# Mutating a nanobody against an anti-sigma factor antagonist

Our target was an anti-sigma factor antagonist from the Terrabacteria group.

Target sequence: MNINEDWERKMNITEKEHNGVVVFTLEGRIDTQGAVDLDLALQTSATEGHNQMVLDMAEVKYINSSALRTLADIVTQNRDNGGDLKLAALSQKVKRVFEIIGFDNFFEIYENIDSAVAAFKAG

Starting nanobody, numbered sequentially along the chain: QLQLVESGGGLVQAGGSMRLSCAASGTIDDHAMGWHRQAPGKQRELVAKIIVDLTLYDDSVKGRFTISRDNTKNTVYLQMNSLKVEDTAVYYCAALDLDDYDLEYWGQGTQVTVSS

The predicted pose of the binder on its target:
């Protein structure tokens, strides 16, 4: 039994649609494999016609360059289609990463899911 | 470690154009790339940054300067149009590792002088 493989579990991604807005709840580490899983989930939803997305990042403590690429690609794609990718509940660590690289200038970031979903209705 | 070498600076008349290049010694795919400048007696300031495909510009250069990258050549460019005397500065290329935010690399700089 490889104990280290058990501890490096896949990131859990669950999704639920709320009136045309898809909320993706992320739990775990967005490492290289997590970024692949995230990209697949977001792209699959996009091919089903969804372009209004919220990421609930309350349980995300780590994000790498592959994840940043996925976020940049999806936000650009969704905005090109008249939607957005909004982020909710960033930890202080992830928020600091965004500030260091300048990503906070490109995303709408909310304290909670409800605020992020409501922002789609306001616009 | 990653080394950055700027080129393309020099003397140009106001209203002119100039293109700076920053050649990296290794892959830049995993880096946020940027141009900064330092005018005499002033602090170094960000001019432009490219993170993945997202670009950010200082307000003083928007519409005149364009940052771009060619990851296959490990090179970053700054196209500078409609140059003004106040653009005179040493221009530095910078790279920030997107997987290790303590790893920031700087070039030695290239002088850009805009004459009236």
């Amino acid at each position: 039994m490889n104990i280290n493989e058990d501890w490096e579990r896949k990131m859990n991604i669950t999704e639920k649609e709320h009136n045309g807005v898809v909320v993706f709840t992320l739990e775990g580490r967005i490492d290289t494999q997590g970024a692949v899983d995230l990209d697949l989930a977001l792209q699959t939803s996009a091919t089903e016609g969804h372009n209004q997305m919220v990421l609930d990042m309350a349980e995300v403590k780590y994000i790498n360059s592959s994840a940043l690429r996925t976020l940049a690609d999806i936000v650009t794609q969704n905005r090109d289609n008249g939607g957005d990718l909004k982020l909710a509940a960033l930890s202080q660590k992830v928020k600091r990463v965004f500030e260091i690289i300048g990503f906070d200038n490109f995303f709408e970031i909310y304290e909670n899911i409800d605020s992020a979903v409501a922002a789609f209705k306001a616009g | 470690q990653l080394q950055l070498v700027e080129s393309g600076g020099g003397l140009v008349q106001a209203g002119g154009s100039m293109r700076l290049s920053c050649a990296a010694s290794g892959t830049i795919d995993d880096h946020a790339m940027g141009w900064h400048r330092q005018a005499p007696g002033k602090q170094r300031e960000l001019v432009a940054k490219i993170i993945v495909d997202l670009t950010l510009y200082d307000d003083s250069v928007k519409g005149r300067f364009t940052i771009s990258r060619d990851n296959t050549k490990n090179t970053v460019y700054l196209q500078m149009n409609s140059l003004k005397v106040e653009d005179t500065a040493v221009y530095y290329c910078a790279a920030l590792d997107l997987d290790d935010y303590d790893l920031e690399y700087w070039g030695q700089g290239t002088q850009v002088t805009v004459s009236s």

All structures, and all verdicts on whether binding rose, fell or held steady, were computed rather than measured.

## 1. Position 52

We began in CDR2 with V to L at position 52, which was predicted to boost binding. Valine had rested against target R69 and A72; leucine kept R69 and traded A72 for L68 and F103. Its longer hydrophobic reach may have helped here, although binder L98 lost touch with target L68. This mutant became the incumbent, our best design so far.

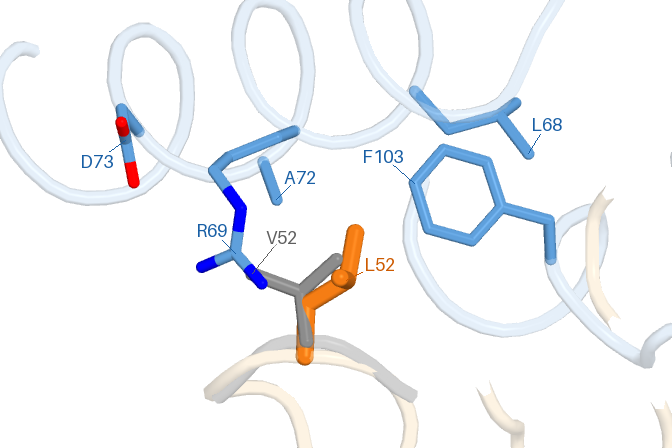
V to L at position 52, with the old side chain gray, the new one orange, and target L68, R69, A72, D73 and F103 blue. Here and below, any dashes link polar atoms that lie close in one sampled model; the discussion ignores those that don't recur across predictions.

## 2. Position 56

L to I at position 56 was predicted to be harmful, so the incumbent stayed. Both side chains met target F106, but isoleucine touched G102 instead of N105. Branching nearer the backbone perhaps fitted less well.

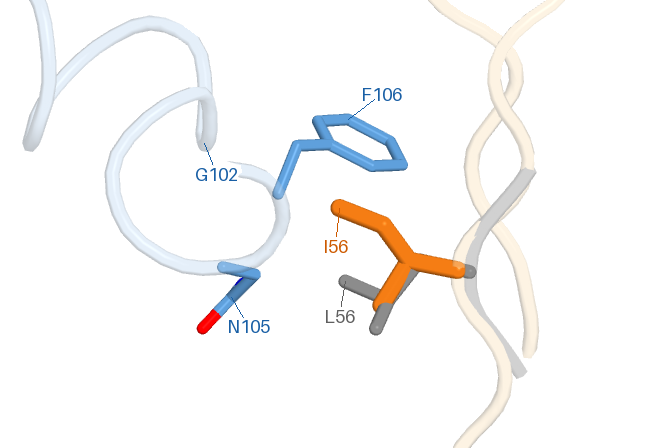
L to I at position 56, beside target G102, N105 and F106.

## 3. Positions 96, 98 and 99

In CDR3, L to F at position 96, L to I at 98 and D to W at 99 were together predicted to diminish binding sharply. Both leucines had touched target I101, while the aspartate hydrogen-bonded to S65. The mutant could not be placed reliably, and no single mutation could be blamed.

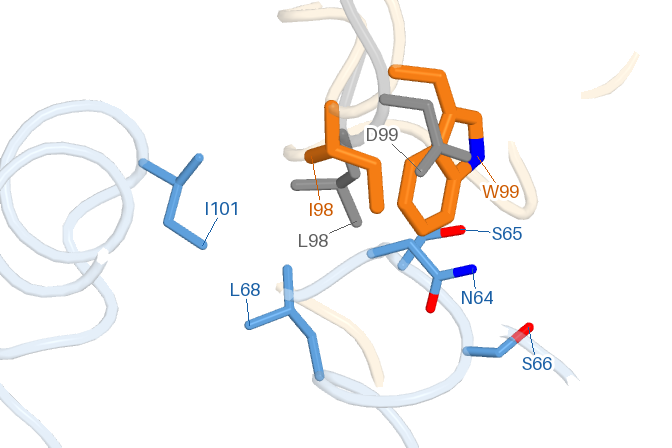
D to W at position 99 and L to I at 98, overlaid on the incumbent's pose near target S65 and I101.

## 4. Positions 29, 52 and 54

Combining D to I at position 29, L to Q at 52 and L to F at 54 was predicted to be very harmful. The binder shifted, and position 29 lost its backbone hydrogen bond to target R69. Phenylalanine kept leucine's partners, while glutamine left target L68 and F103 and hydrogen-bonded to S65, S66 and R69. The new polar contacts apparently could not repay the losses.

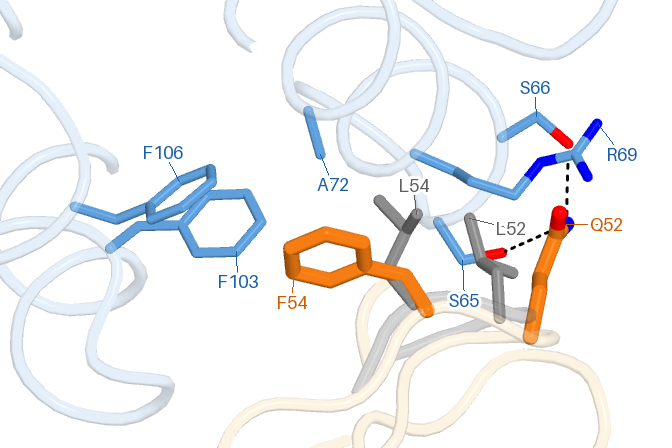
L to F at position 54 and L to Q at 52 near target S65, R69 and F103, with the old binder overlaid on the new pose.

## 5. Position 98

What about L to W at position 98? It was predicted to diminish binding greatly. Leucine had leaned on target I101; with tryptophan, no dependable pose emerged. The double ring may have been too bulky.

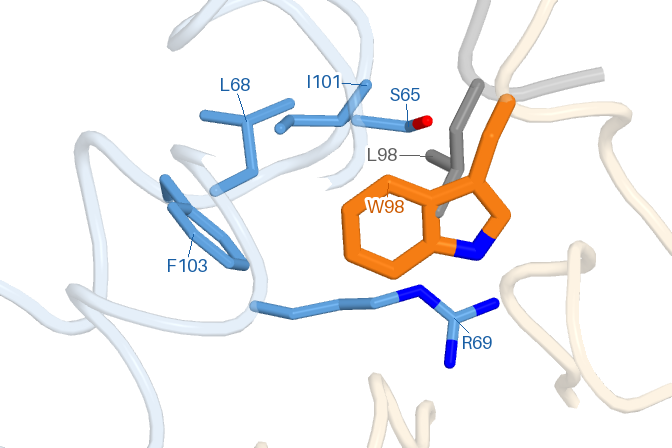
L to W at position 98, among target S65, L68, R69, I101 and F103.

## 6. Position 98

L to D at position 98 was predicted to be severely harmful. The mutant's placement was uncertain, but burying a charge against the target's nonpolar I101 would plausibly be costly.

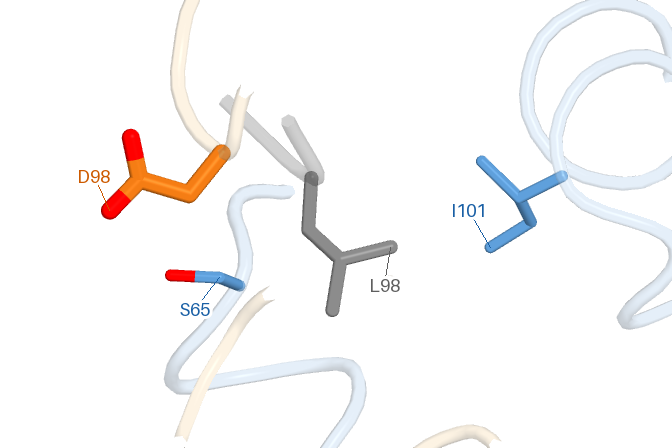
L to D at position 98, overlaid on the incumbent's pose near target S65 and I101.

## 7. Positions 53, 54 and 101

Together, D to I at position 53, L to S at 54 and Y to T at 101 were predicted to diminish binding steeply. Binder L54 had covered target A72, F103 and F106, and binder Y101 had covered target V97, I100 and I101. Small polar replacements might have given up both patches, though no trustworthy structure showed it.

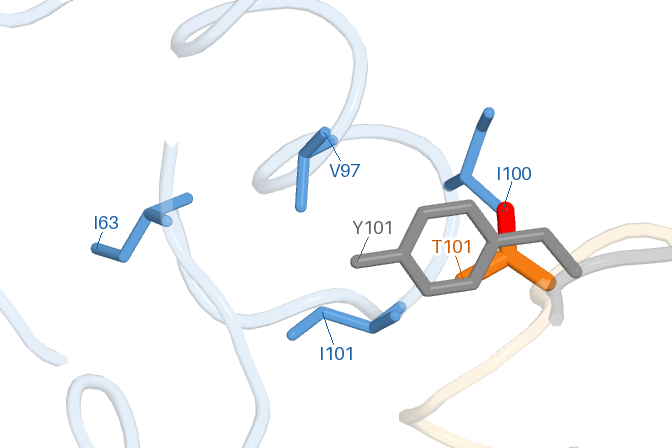
Y to T at position 101, overlaid on the incumbent's pose near target V97, I100 and I101.

## 8. Position 101

On its own, Y to G at position 101 was predicted to be very harmful. The ring's contacts dwindled to a brush with target I100. Binder L98 picked up target S65 and L68, seemingly too little compensation.

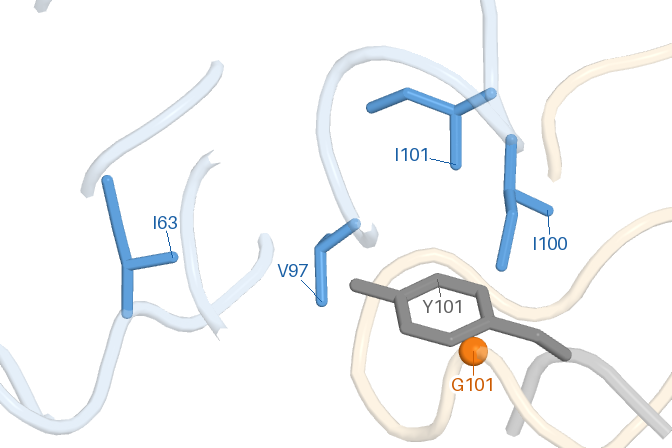
Y to G at position 101, facing target I63, V97, I100 and I101.

## 9. Position 101

Y to R at position 101 was predicted to be harmless, with no clear gain, so the incumbent kept tyrosine. Arginine lost target I100 and I101, held V97 and hydrogen-bonded to the I63 backbone. A long side chain could apparently trade some packing for a polar bond.

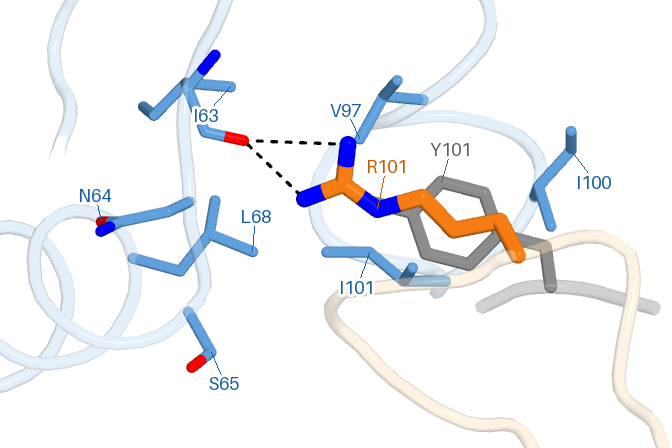
Y to R at position 101, near target I63, V97, I100 and I101.

## 10. Position 55

Back in CDR2, T to N at position 55 was predicted to diminish binding. Both residues only grazed target F106, so direct contacts offered no explanation. The effect may have been indirect: binder K49 lost its hydrogen bond to the target's I101 backbone, and binder I51 left target F106.

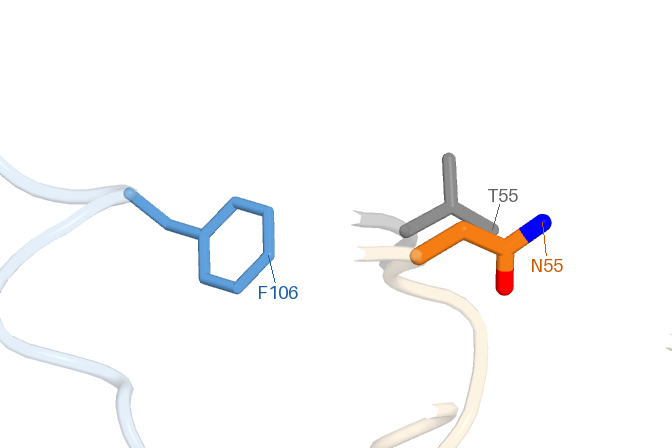
T to N at position 55, beside target F106.

## 11. Position 98

L to Q at position 98 was predicted to be highly harmful, and left no reliable pose. Glutamine is uncharged and near leucine in size, suggesting that polarity itself was unwelcome beside target I101.

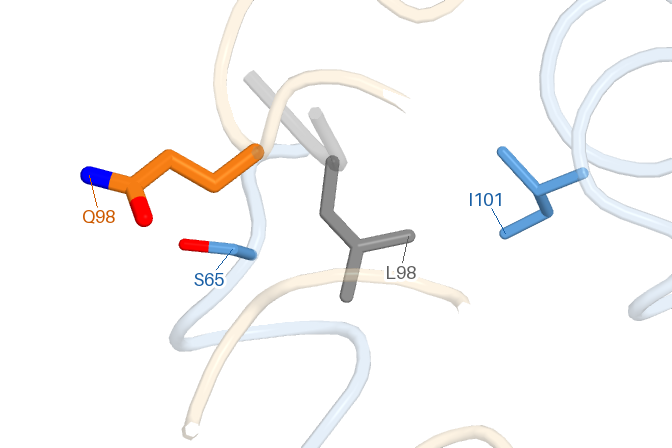
L to Q at position 98, overlaid on the incumbent's pose near target S65 and I101.

## 12. Positions 53, 54 and 99

This mutant carried D to R at position 53, L to Y at 54 and D to Y at 99, a set predicted to diminish binding drastically. Its placement was unresolved. Crowding at target F103 and F106, or losing the aspartate's bonds to S65, could have contributed.

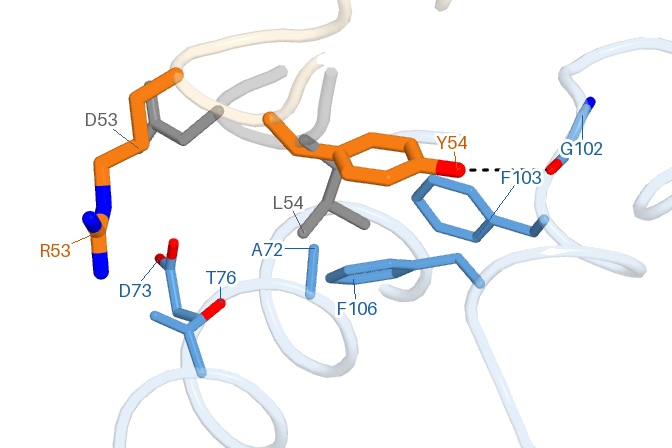
L to Y at position 54 and D to R at 53, near target A72, D73, F103 and F106.

## 13. Positions 29, 54 and 101

D to Q at position 29, L to H at 54 and Y to F at 101 were jointly predicted to be very harmful. Polar histidine may have suited target F103 and F106 poorly, but without a credible pose or separate mutants, the cause stayed open.

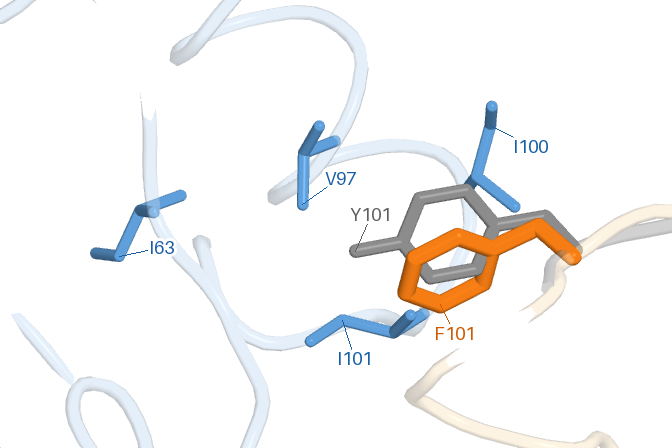
Y to F at position 101, overlaid on the incumbent's pose near target V97, I100 and I101.

## 14. Position 53

And D to H at position 53? That was predicted to boost binding greatly. Aspartate had sat near the target's likewise negative D73. Histidine lay against A72 and D73 and hydrogen-bonded to target T76 and the A72 backbone, while binder L98 regained target L68. Relieved repulsion and new bonds probably both helped, and this mutant became the incumbent.

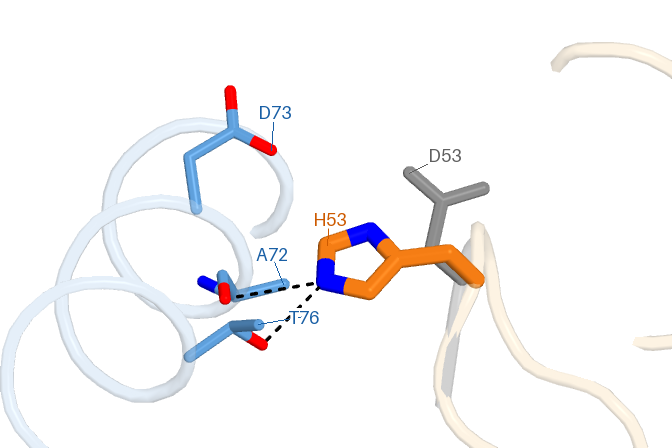
D to H at position 53, facing target A72, D73 and T76.

## 15. Positions 49, 52 and 54

Next came K to L at position 49, L to Y at 52 and L to W at 54, predicted to be severely harmful. Lysine had bonded to the target's I101 backbone, which a leucine side chain cannot do, and the rings may have crowded target R69 and A72. No firm pose settled the matter.

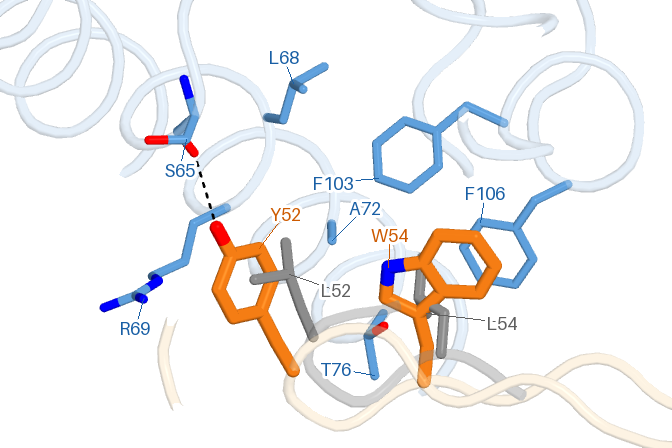
L to W at position 54 and L to Y at 52, near target L68, R69, A72 and F106.

## 16. Positions 51, 56 and 101

I to D at position 51, L to Y at 56 and Y to V at 101 were predicted to diminish binding sharply. Isoleucine had nestled against target G102, F103 and F106, probably a poor home for a charge. The mutant's geometry was uncertain, however, and any of the mutations could have mattered.

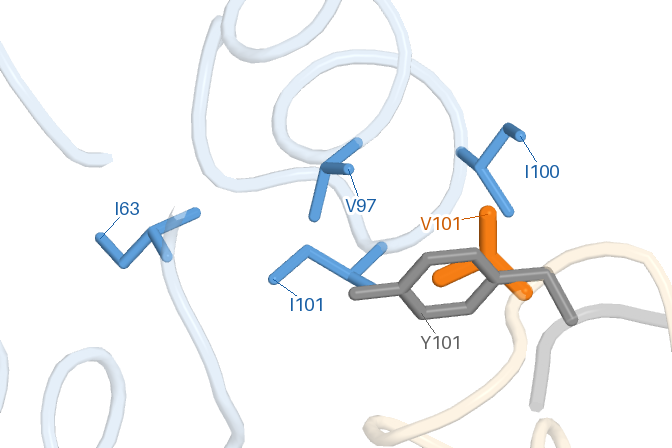
Y to V at position 101, beside target I63, V97, I100 and I101.

## 17. Positions 52, 55 and 100

As a group, L to V at position 52, T to A at 55 and D to N at 100 were predicted to be helpful, giving a new incumbent. The restored valine exchanged target L68 for A72, alanine still only skimmed F106, and binder position 100 still lacked a steady partner. Binder I51 gained target I101, while binder L96 lost target I100. These contacts did not clearly explain the gain, especially since leucine had earlier beaten valine.

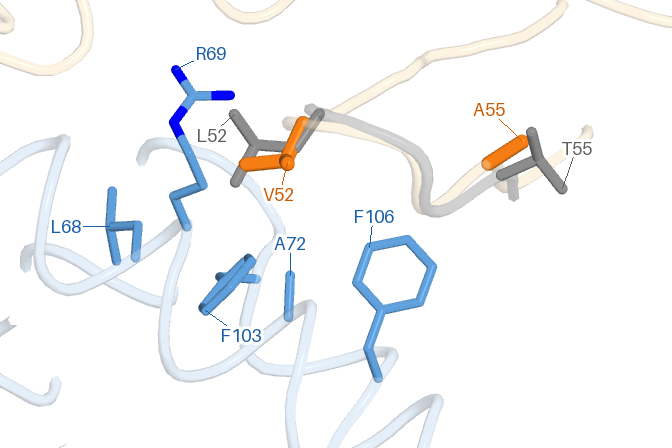
L to V at position 52 and T to A at 55, near target L68, R69, A72 and F106.

## 18. Position 52

V to I at position 52 was predicted to be neutral, and valine stayed. Both touched target R69 and A72, so the extra carbon found no new partner.

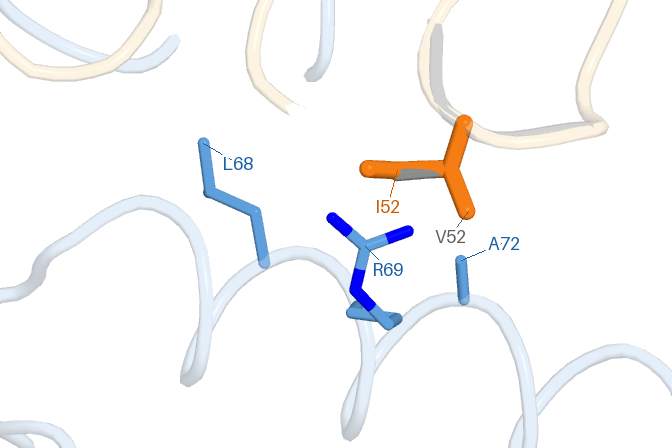
V to I at position 52, beside target L68, R69 and A72.

## What the predictions favored

The best design was mutant 17, carrying D to H at position 53, T to A at 55 and D to N at 100. It was predicted to bind far better than the start, with a confidently modelled interface.

Its sequence: QLQLVESGGGLVQAGGSMRLSCAASGTIDDHAMGWHRQAPGKQRELVAKIIVHLALYDDSVKGRFTISRDNTKNTVYLQMNSLKVEDTAVYYCAALDLDNYDLEYWGQGTQVTVSS

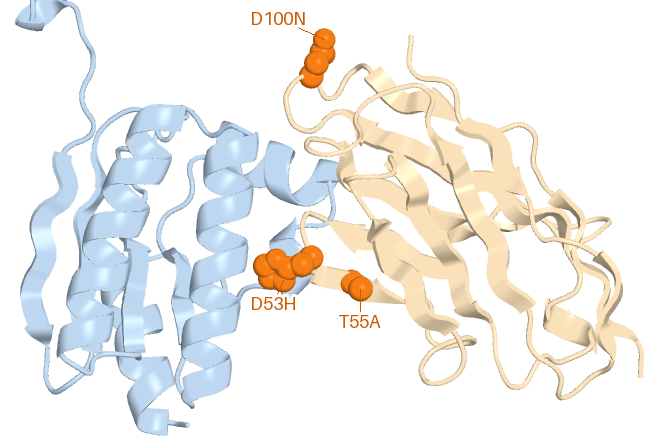
The whole final complex, target pale blue and binder pale orange, with side chains that differ from the start as orange spheres.

So what did this target want? The predictions favored aliphatic side chains on its hydrophobic surface: binder I51, L54 and L56 around target F103 and F106, and binder L96 and L98 on target I101. Binder position 52 accepted valine, leucine or isoleucine, while position 101 suited tyrosine or arginine, both long enough to reach target V97.

Around that core, they favored well-matched polar partners: binder D29 and D30 at target R69, D99 at target S65, K49 at the target's I101 backbone, and especially H53 at target A72, D73 and T76.

They disfavored a negative charge facing target D73 and, on the binder, polar or oversized residues at 98, glycine at 101, isoleucine at 56 and asparagine at 55. Every mutant replacing binder L54 was also predicted to fare far worse, although that position was never changed alone.